Variants of a minibinder against bacterial cytidine deaminase

The target is a bacterial cytidine deaminase.

Target sequence: MKKHIITTSYTEFASDTELAGADLELLKTARTVAKCAYAPYSKFYVGAALRLENGIIVTGNNQENAAYPSGMCAERVAIFAAGANYPDYAIDSIAICCVTASANGKPFSPCGGCRQVLFEYENRSKKPMRIILGGMTGIIYLISSVKDLLPLSFVGDFLKK

Starting binder sequence: REITVEIEIYPDDDGDEYTIEATLRDENDNQVEYFELYFPIDPDMTDQQVIQEGLDMASSEVF

Modelled complex:
Amino acid sequence: MKKHIITTSYTEFASDTELAGADLELLKTARTVAKCAYAPYSKFYVGAALRLENGIIVTGNNQENAAYPSGMCAERVAIFAAGANYPDYAIDSIAICCVTASANGKPFSPCGGCRQVLFEYENRSKKPMRIILGGMTGIIYLISSVKDLLPLSFVGDFLKK
Amino acid sequence: REITVEIEIYPDDDGDEYTIEATLRDENDNQVEYFELYFPIDPDMTDQQVIQEGLDMASSEVF
């Protein structure tokens, strides 16, 4: 295999004061619902709030299970509810918040499986889904598209040779 | 501030592992973070599968 170089980008904000009002409102909603998560095993309380193109907000929080594969992350709870209740509307943006501060000060980020779920919905709508990652306070990431979280997310007719 | 992430994926000189180098730079091209990750060469993986695995690992480390 030859050397491959891939470049992506994201916006880092130092605090809430740098975030646009609609994005900040969505992040604050995610913070509120994060506190209601069912997370007895990890103690990582995560909330998600998404805004549809028509302005409707749908929320979710993580729902853990002693059999870990039966658990559901906050963003999946929100996005599946949106898909079930509002199947004809694209998702404009989603904010994700973990109550627990990370050791390195960075926002909590979706795992690989949850990134793939986000990508499915972005790809279905053909419209970028903006992702806002933040904690209760501190640094906030704005990612312009799910593709920037998983740069080679790709319907893979050609992944096998 | 806008952060640019450059990810390089290549096999090491010994042929045992792939190396992932990630360099994060601010708007002024200053390096703000750097890390390396490694995973074993699997001859059953295609080049595209290797790139995808490396990007997944690097993306998880950045985010």

None of these binders has been made or tested, so every structure and binding effect described here is a prediction.

The first variant changes binder Arg1 to Tyr and Ser60 to Trp. Arg1, on the first strand, lies against target Glu12, forming a salt bridge and a backbone hydrogen bond. Ser60, on the helix, grazes target Arg115. The variant is predicted to bind worse than the starting design. Its placement on the target is too uncertain to read contacts from. Losing the salt bridge may matter, but either mutation could be responsible.

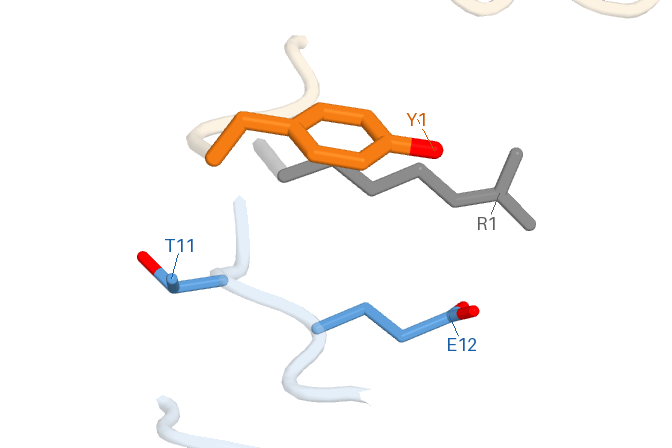
Binder Arg1 to Tyr near target Thr11 and Glu12, with the old side chain gray, the new one orange and target residues blue. Throughout, dashed lines are the polar contacts of just the one model drawn; the discussion ignores those that don't recur across predictions.

Val62 to Met alters the end of the binder's helix, where valine lightly touches target Tyr10, Lys106 and Tyr141. Predicted binding is about the same, so the starting design stays. Methionine only brushes target Lys106, Tyr141 and Leu150, and binder Ser59 loses its hydrogen bond to target Arg115. The longer side chain apparently finds no snug fit.

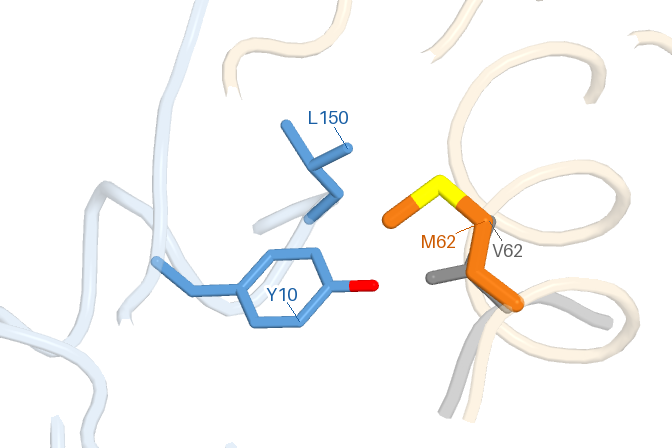
Binder Val62 to Met, with target Tyr10 and Leu150.

Leu55 to Ile changes a binder helix residue that rests against target Ile6, Pro151 and Leu152. The calculation has no clear preference, and leucine is retained. Isoleucine still meets target Ile6 and Pro151 but misses Leu152, while binder Glu8 slips off target Ile5. A similar hydrophobic side chain seems to cover this patch about equally well.

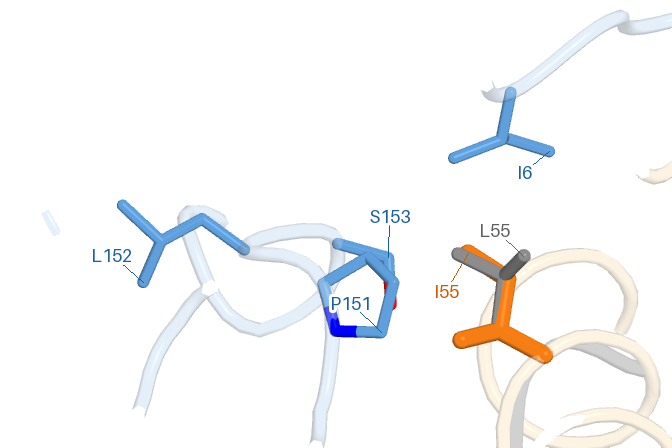
Binder Leu55 to Ile, with target Ile6, Pro151, Leu152 and Ser153.

Also on the binder's helix, Ile51 to Ser is paired with Gln52 to Ala. Ile51 sits against target His4 and Leu152, whereas Gln52 only skims target Leu150 and Leu152. This variant is a poorer predicted binder. Ser51 hardly reaches target His4, and Ala52 makes faint contact with target Leu152 and Ser153. Lost hydrophobic packing at position 51 is the likelier cause, though the mutations are not separated.

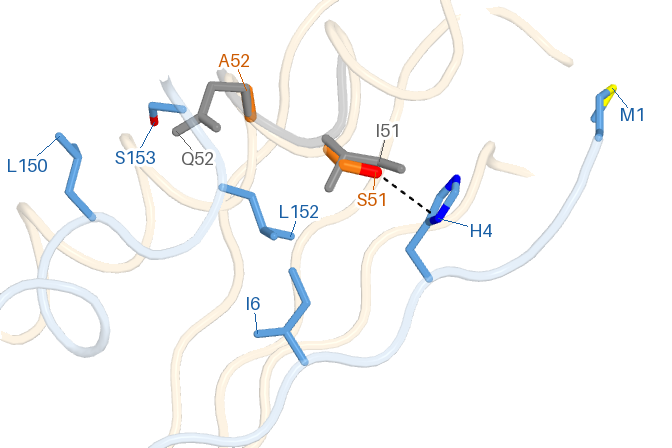
Binder Ile51 to Ser and Gln52 to Ala, with target residues including His4, Leu150 and Leu152.

The next variant combines binder Ile9 to Gln with Gln52 to Gly. Ile9 shares a backbone hydrogen bond with target His4, and Gln52 lies loosely by target Leu150 and Leu152. Predicted binding is essentially unchanged, and neither mutation is kept. Gln9 preserves the backbone bond and reaches target Met1, while Gly52 grazes target Leu152 and Val155. Binder Asp56 gains a salt bridge to target Arg115, and binder Leu55 leaves target Leu152, so gains and losses may cancel.

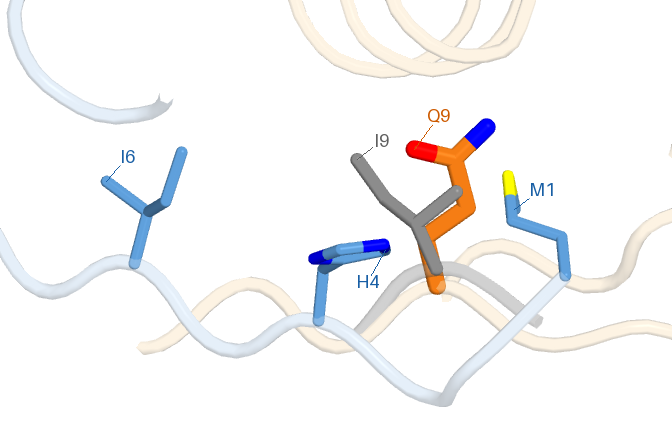
Binder Ile9 to Gln, with target Met1, His4 and Ile6.

Glu6 to Arg reverses a charge on the binder's first strand, where glutamate leans on target Ile5. The variant is predicted to bind better and becomes the best design so far. Arginine leans on the same residue, so the contacts do not explain the gain. One possibility is a more suitable charge balance on this very acidic binder.

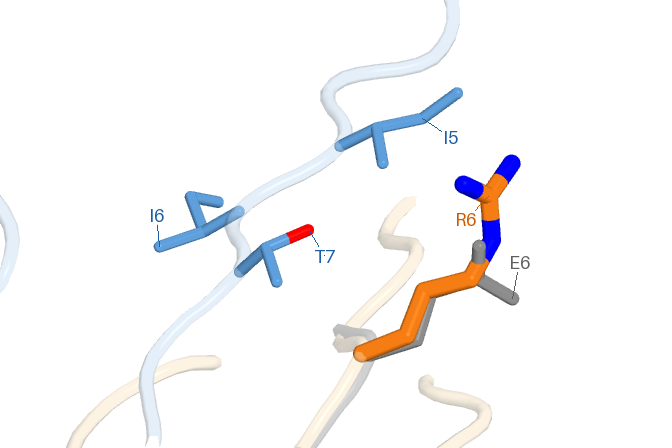
Binder Glu6 to Arg, with target Ile5, Ile6 and Thr7.

On that background come binder Arg6 to Lys and Val62 to Ile. Arg6 touches target Ile5, and the backbone of Val62 now hydrogen-bonds to target Lys106. The calculation rates the pair about level with the best design so far, which stands. Both interactions survive, Ile62 reaches target Tyr10, and binder Gln48 meets target Phe158. Lysine may substitute for arginine because it is also long and positive.

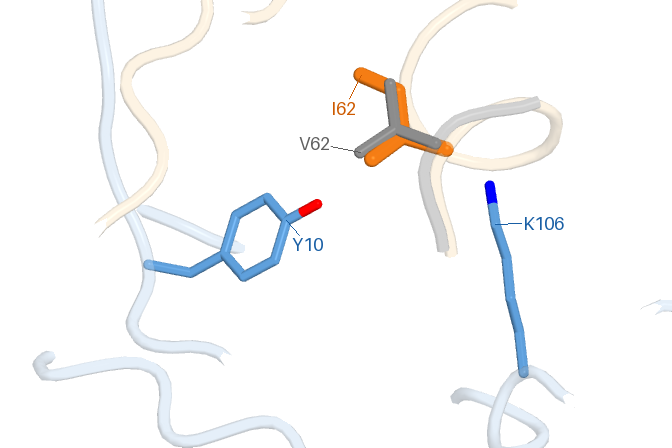
Binder Val62 to Ile, with target Tyr10 and Lys106.

Arg6 to Pro and Ile9 to Glu both alter the binder's first strand. Arg6 contacts target Ile5, while Ile9 touches target Met1 and pairs with the backbone of His4. The combination is strongly disfavored by the calculation, and no reliable bound arrangement emerges. Proline lacks a backbone amide hydrogen and fits strands poorly, so it may disrupt pairing with the target, although the new charge at position 9 could also contribute.

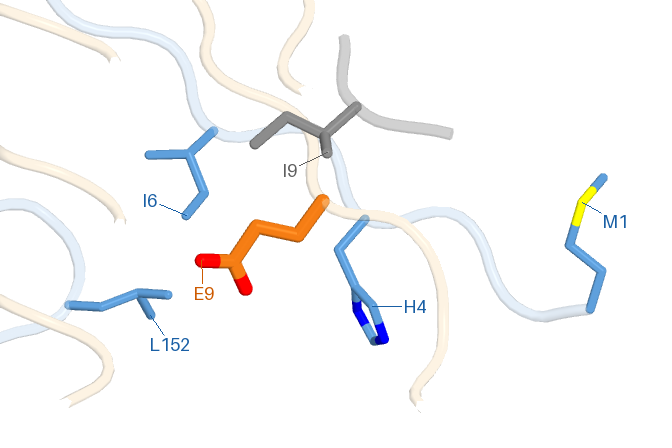
Binder Ile9 to Glu, with target Met1, His4, Ile6 and Leu152.

Binder Leu55 to Trp comes together with Phe63 to Trp. Leu55 contacts target Ile6 and Pro151, and the terminal Phe63 sits among target Tyr10, Tyr141, Ile143 and Leu149. The result is a far better predicted binder, and both mutations are carried forward. Trp55 spreads over target Ile6, Thr8, Leu149, Leu150 and Pro151 and hydrogen-bonds to the Leu149 backbone. Trp63 exchanges target Ile143 for Thr8 and keeps its other neighbors. The larger rings probably fill this mostly hydrophobic surface more fully, outweighing contacts lost by binder Glu8 and Gln48, but this variant cannot divide the credit.

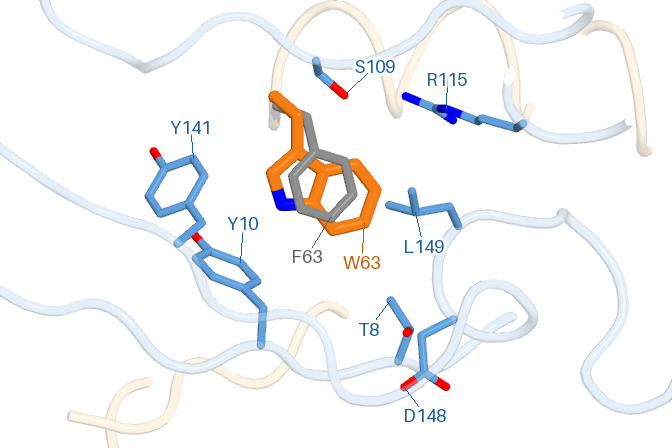
Binder Phe63 to Trp, with target residues including Thr8, Tyr10, Tyr141 and Leu149.

Binder Ile3 to Val is tried with Val62 to Asn. Ile3 lies against target Tyr10 and pairs with its backbone, while the Val62 backbone bonds to target Lys106. This variant is predicted to bind far worse. Those interactions all persist, although binder Ile9, Tyr18 and Asp47 lose target Met1, with Asp47 shifting to target Lys2 and His4. The contacts give no clear explanation, but both mutations remove hydrophobic surface near target Tyr10.

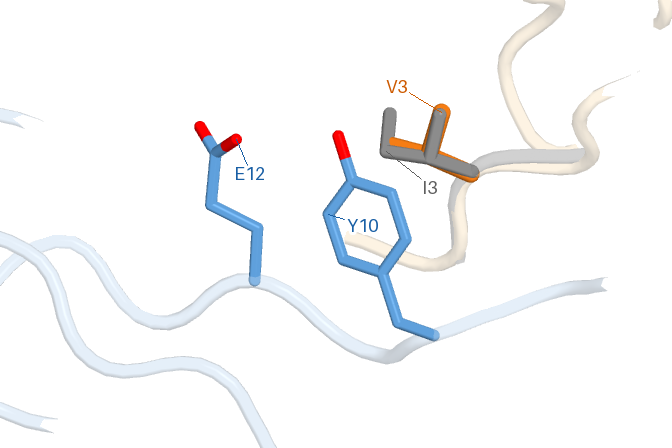
Binder Ile3 to Val, with target Tyr10 and Glu12.

Another variant changes binder Ile3 to Asn and Val5 to Ser. These strand residues pair with the backbones of target Tyr10 and Thr8, respectively. Both rest against Tyr10, and Val5 also against Thr8. The calculation strongly disfavors the variant and cannot place it with confidence. Small polar side chains plausibly remove the hydrophobic support for strand pairing, and both are weaker strand formers than the residues they replace.

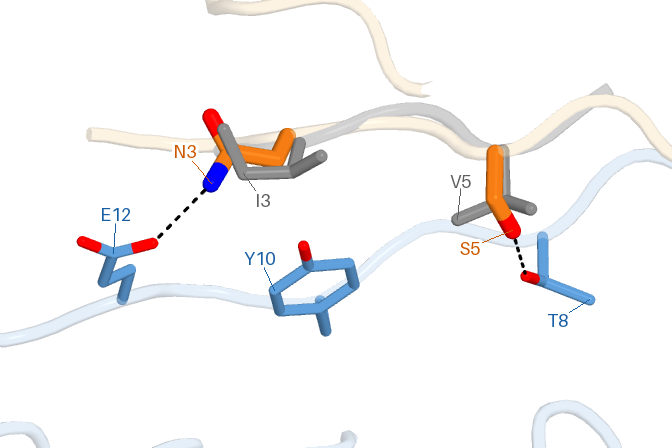
Binder Ile3 to Asn and Val5 to Ser, with target Thr8, Tyr10 and Glu12.

Gln52 to His changes a binder helix residue that now contacts target Pro151. Predicted binding hardly moves, and glutamine stays. Histidine lies against target Leu152 and Phe154 instead, which looks like an even exchange along the same loop.

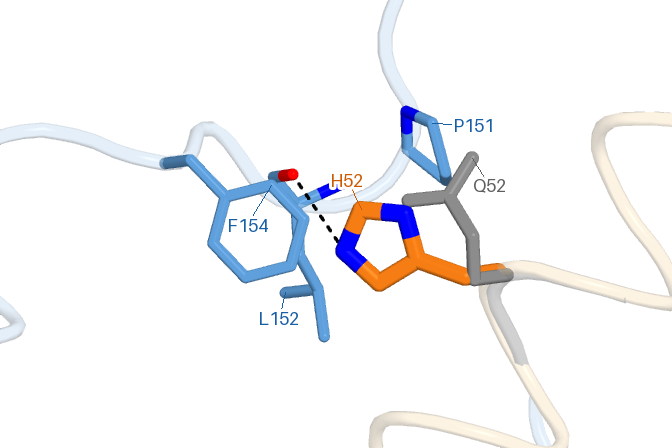
Binder Gln52 to His, with target Pro151, Leu152 and Phe154.

Binder Arg1 to Ser is combined with Phe35 to Tyr. Arg1 has its salt bridge, packing and backbone bond with target Glu12, while Phe35, on the third strand, has no lasting contact with the target. The pair is favored by the calculation and joins the best design so far. Ser1 keeps only the backbone bond, and Tyr35 hydrogen-bonds to target Lys106. Elsewhere, some contact shifts from target Met1 toward Lys2, Lys3 and His4, including a salt bridge from binder Asp47 to Lys2. The new hydroxyl may supply the gain, though neither mutation is tried alone.

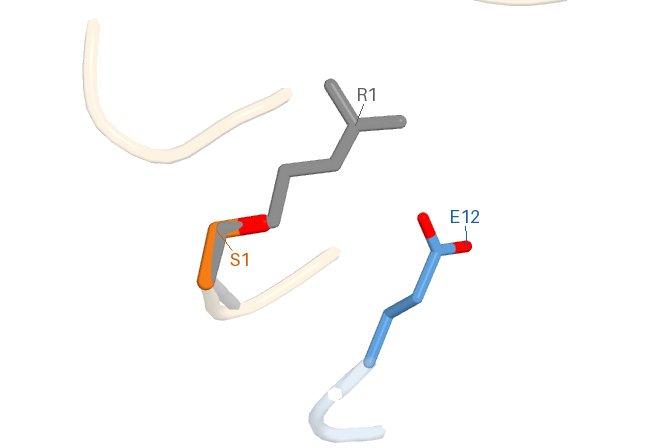
Binder Arg1 to Ser, with target Glu12.

Binder Trp55 to Phe replaces the ring that covers target Ile6, Thr8 and Leu149 through Pro151 and bonds to the Leu149 backbone. The variant is predicted to bind about equally well, and tryptophan is retained. Phenylalanine gives up the hydrogen bond and target Thr8 but keeps the remaining packing, while binder Ile51 and Gln52 close on target Pro151. Aromatic coverage therefore seems more important here than the hydrogen bond.

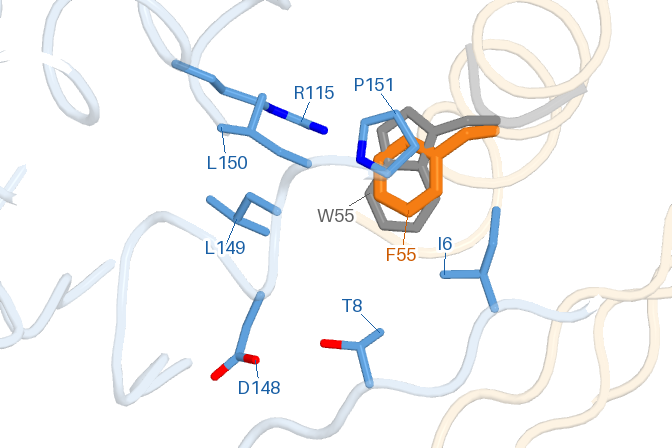
Binder Trp55 to Phe, with target residues including Ile6, Thr8, Leu149 and Pro151.

Ser1 to Phe alters the binder's first residue, which meets target Glu12 only through a backbone hydrogen bond. This gives a poorer predicted binder. Phenylalanine keeps the bond and adds packing against Glu12, so lost contacts are not the explanation. A nonpolar ring may simply be ill suited to a strand end beside a charged residue.

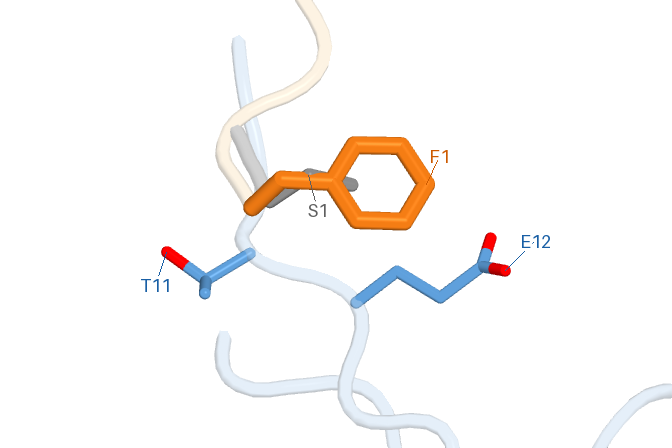
Binder Ser1 to Phe, with target Thr11 and Glu12.

Binder Glu8 to Trp is paired with Trp63 to Phe. Glu8 lies along target Lys3 in a salt bridge, and Trp63 contacts target Thr8, Tyr10, Tyr141 and Leu149. The variant is predicted to bind much worse. Trp8 touches target Lys3 and Ile5 but cannot form the salt bridge. Phe63 loses target Thr8 and Tyr141 while picking up Ile143. The missing charge pair, the smaller terminal ring or both could account for the drop.

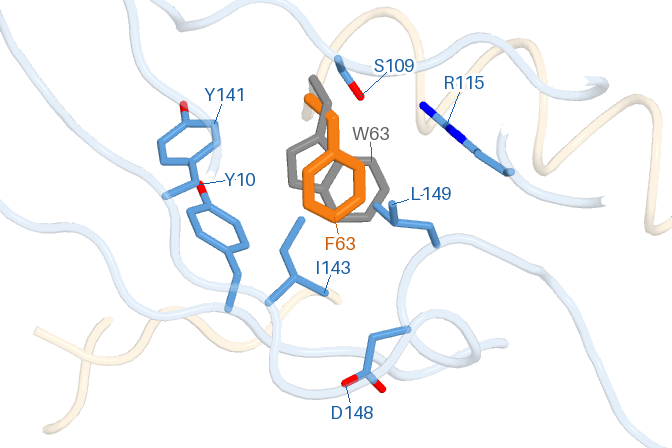
Binder Trp63 to Phe, with target residues including Tyr10, Tyr141, Ile143 and Leu149.

Ser1 to Tyr and Glu2 to Lys change the start of the binder's first strand. Ser1 pairs with the backbone of target Glu12, and Glu2 touches and hydrogen-bonds to target Ser9. The calculation disfavors this pair. Tyr1 keeps the backbone bond, Lys2 touches Ser9 without bonding to it, and binder Ser59 loses its bond to target Arg115. These lost hydrogen bonds may matter, as may another ring at position 1.

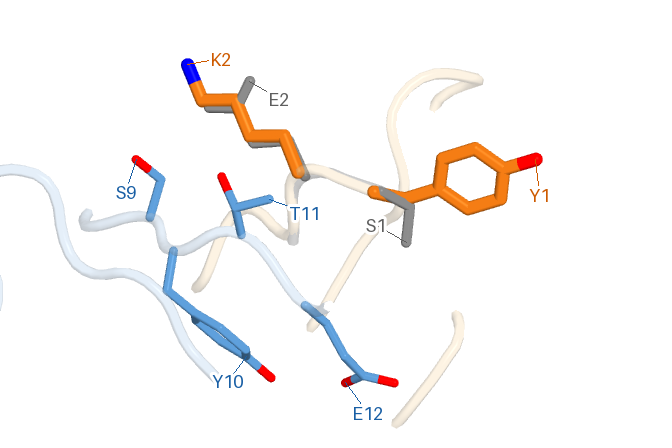
Binder Ser1 to Tyr and Glu2 to Lys, with target Ser9 through Glu12.

Binder Val5 to Ser comes with Glu33 to Lys. Val5 rests against target Thr8 and Tyr10, and Glu33, on the third strand, forms a salt bridge with target Lys106. The outcome is a much poorer predicted binder. Ser5 holds the backbone bond to target Thr8 but loses the packing, and Lys33 puts a positive charge beside target Lys106. Binder Glu2 also leaves target Ser9. Lost packing and charge repulsion are both plausible causes, despite added contact with target Met1 and Leu152.

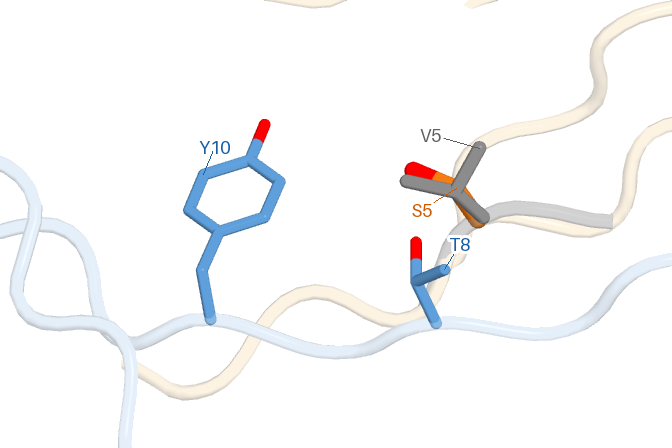
Binder Val5 to Ser, with target Thr8 and Tyr10.

Glu8 to Asn and Asp47 to Val change the binder's first strand and helix, respectively. Glu8 forms a salt bridge with target Lys3, while Asp47 forms one with target Lys2 and touches His4. The variant is strongly disfavored by the calculation. Asn8 still touches target Lys3, and Val47 moves onto target Met1 along with binder Ile9 and Val50. Both salt bridges are gone, and the extra nonpolar contact apparently cannot replace them.

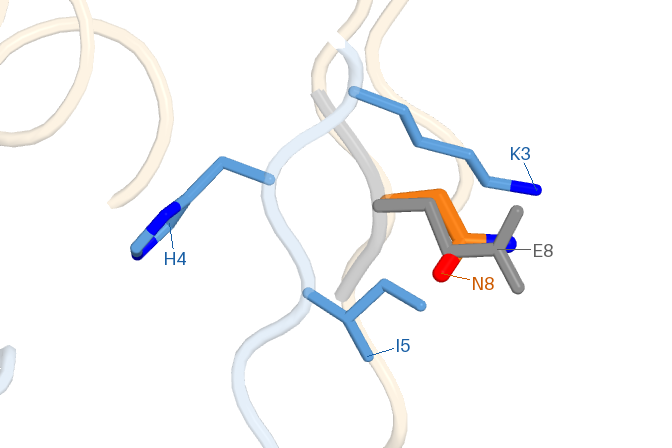
Binder Glu8 to Asn, with target Lys3, His4 and Ile5.

The best design overall carries Arg1 to Ser, Glu6 to Arg, Phe35 to Tyr, Leu55 to Trp and Phe63 to Trp. It is predicted to bind far better than the starting design, and its interface is modelled with confidence.

Final binder sequence: SEITVRIEIYPDDDGDEYTIEATLRDENDNQVEYYELYFPIDPDMTDQQVIQEGWDMASSEVW

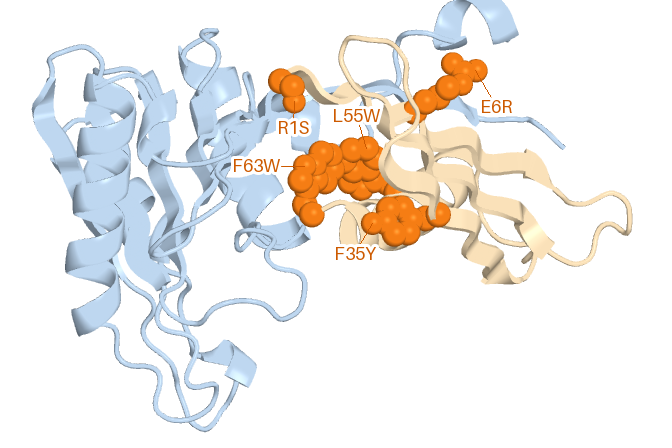
The whole final complex, with the target pale blue, the binder pale orange and side chains that differ from the start as orange spheres.

The predictions favor a binder whose first strand pairs, through positions 1, 3, 5, 7 and 9, with the target backbone from Glu12 back to His4. Binder Ile3 and Val5 supply branched hydrophobic side chains against target Tyr10, and binder Glu2 hydrogen-bonds to target Ser9. At binder position 6, arginine is favored over glutamate, and lysine appears acceptable. Serine suits position 1.

The calculation also favors large aromatic residues over the target surface formed by Ile6, Thr8, Tyr10, Tyr141 and Leu149 through Pro151: tryptophan or phenylalanine at binder position 55, together with tryptophan at 63. Binder Ile51 adds packing against target His4, while position 52 tolerates several side chains. Around this core, the favored design matches target Lys2, Lys3 and Lys106 with binder Asp47, Glu8 and Glu33, and adds hydrogen bonds from binder Tyr35 and Ser59 to target Lys106 and Arg115.

On the binder, the predictions argue against an aromatic residue at position 1, proline within the pairing strand, smaller or polar residues at 3, 5 and 51, asparagine at 62, and removing or reversing the negative charges that face the target's lysines. Except for the ring at position 1, these cautions rest on paired mutations, so each individual effect remains an inference.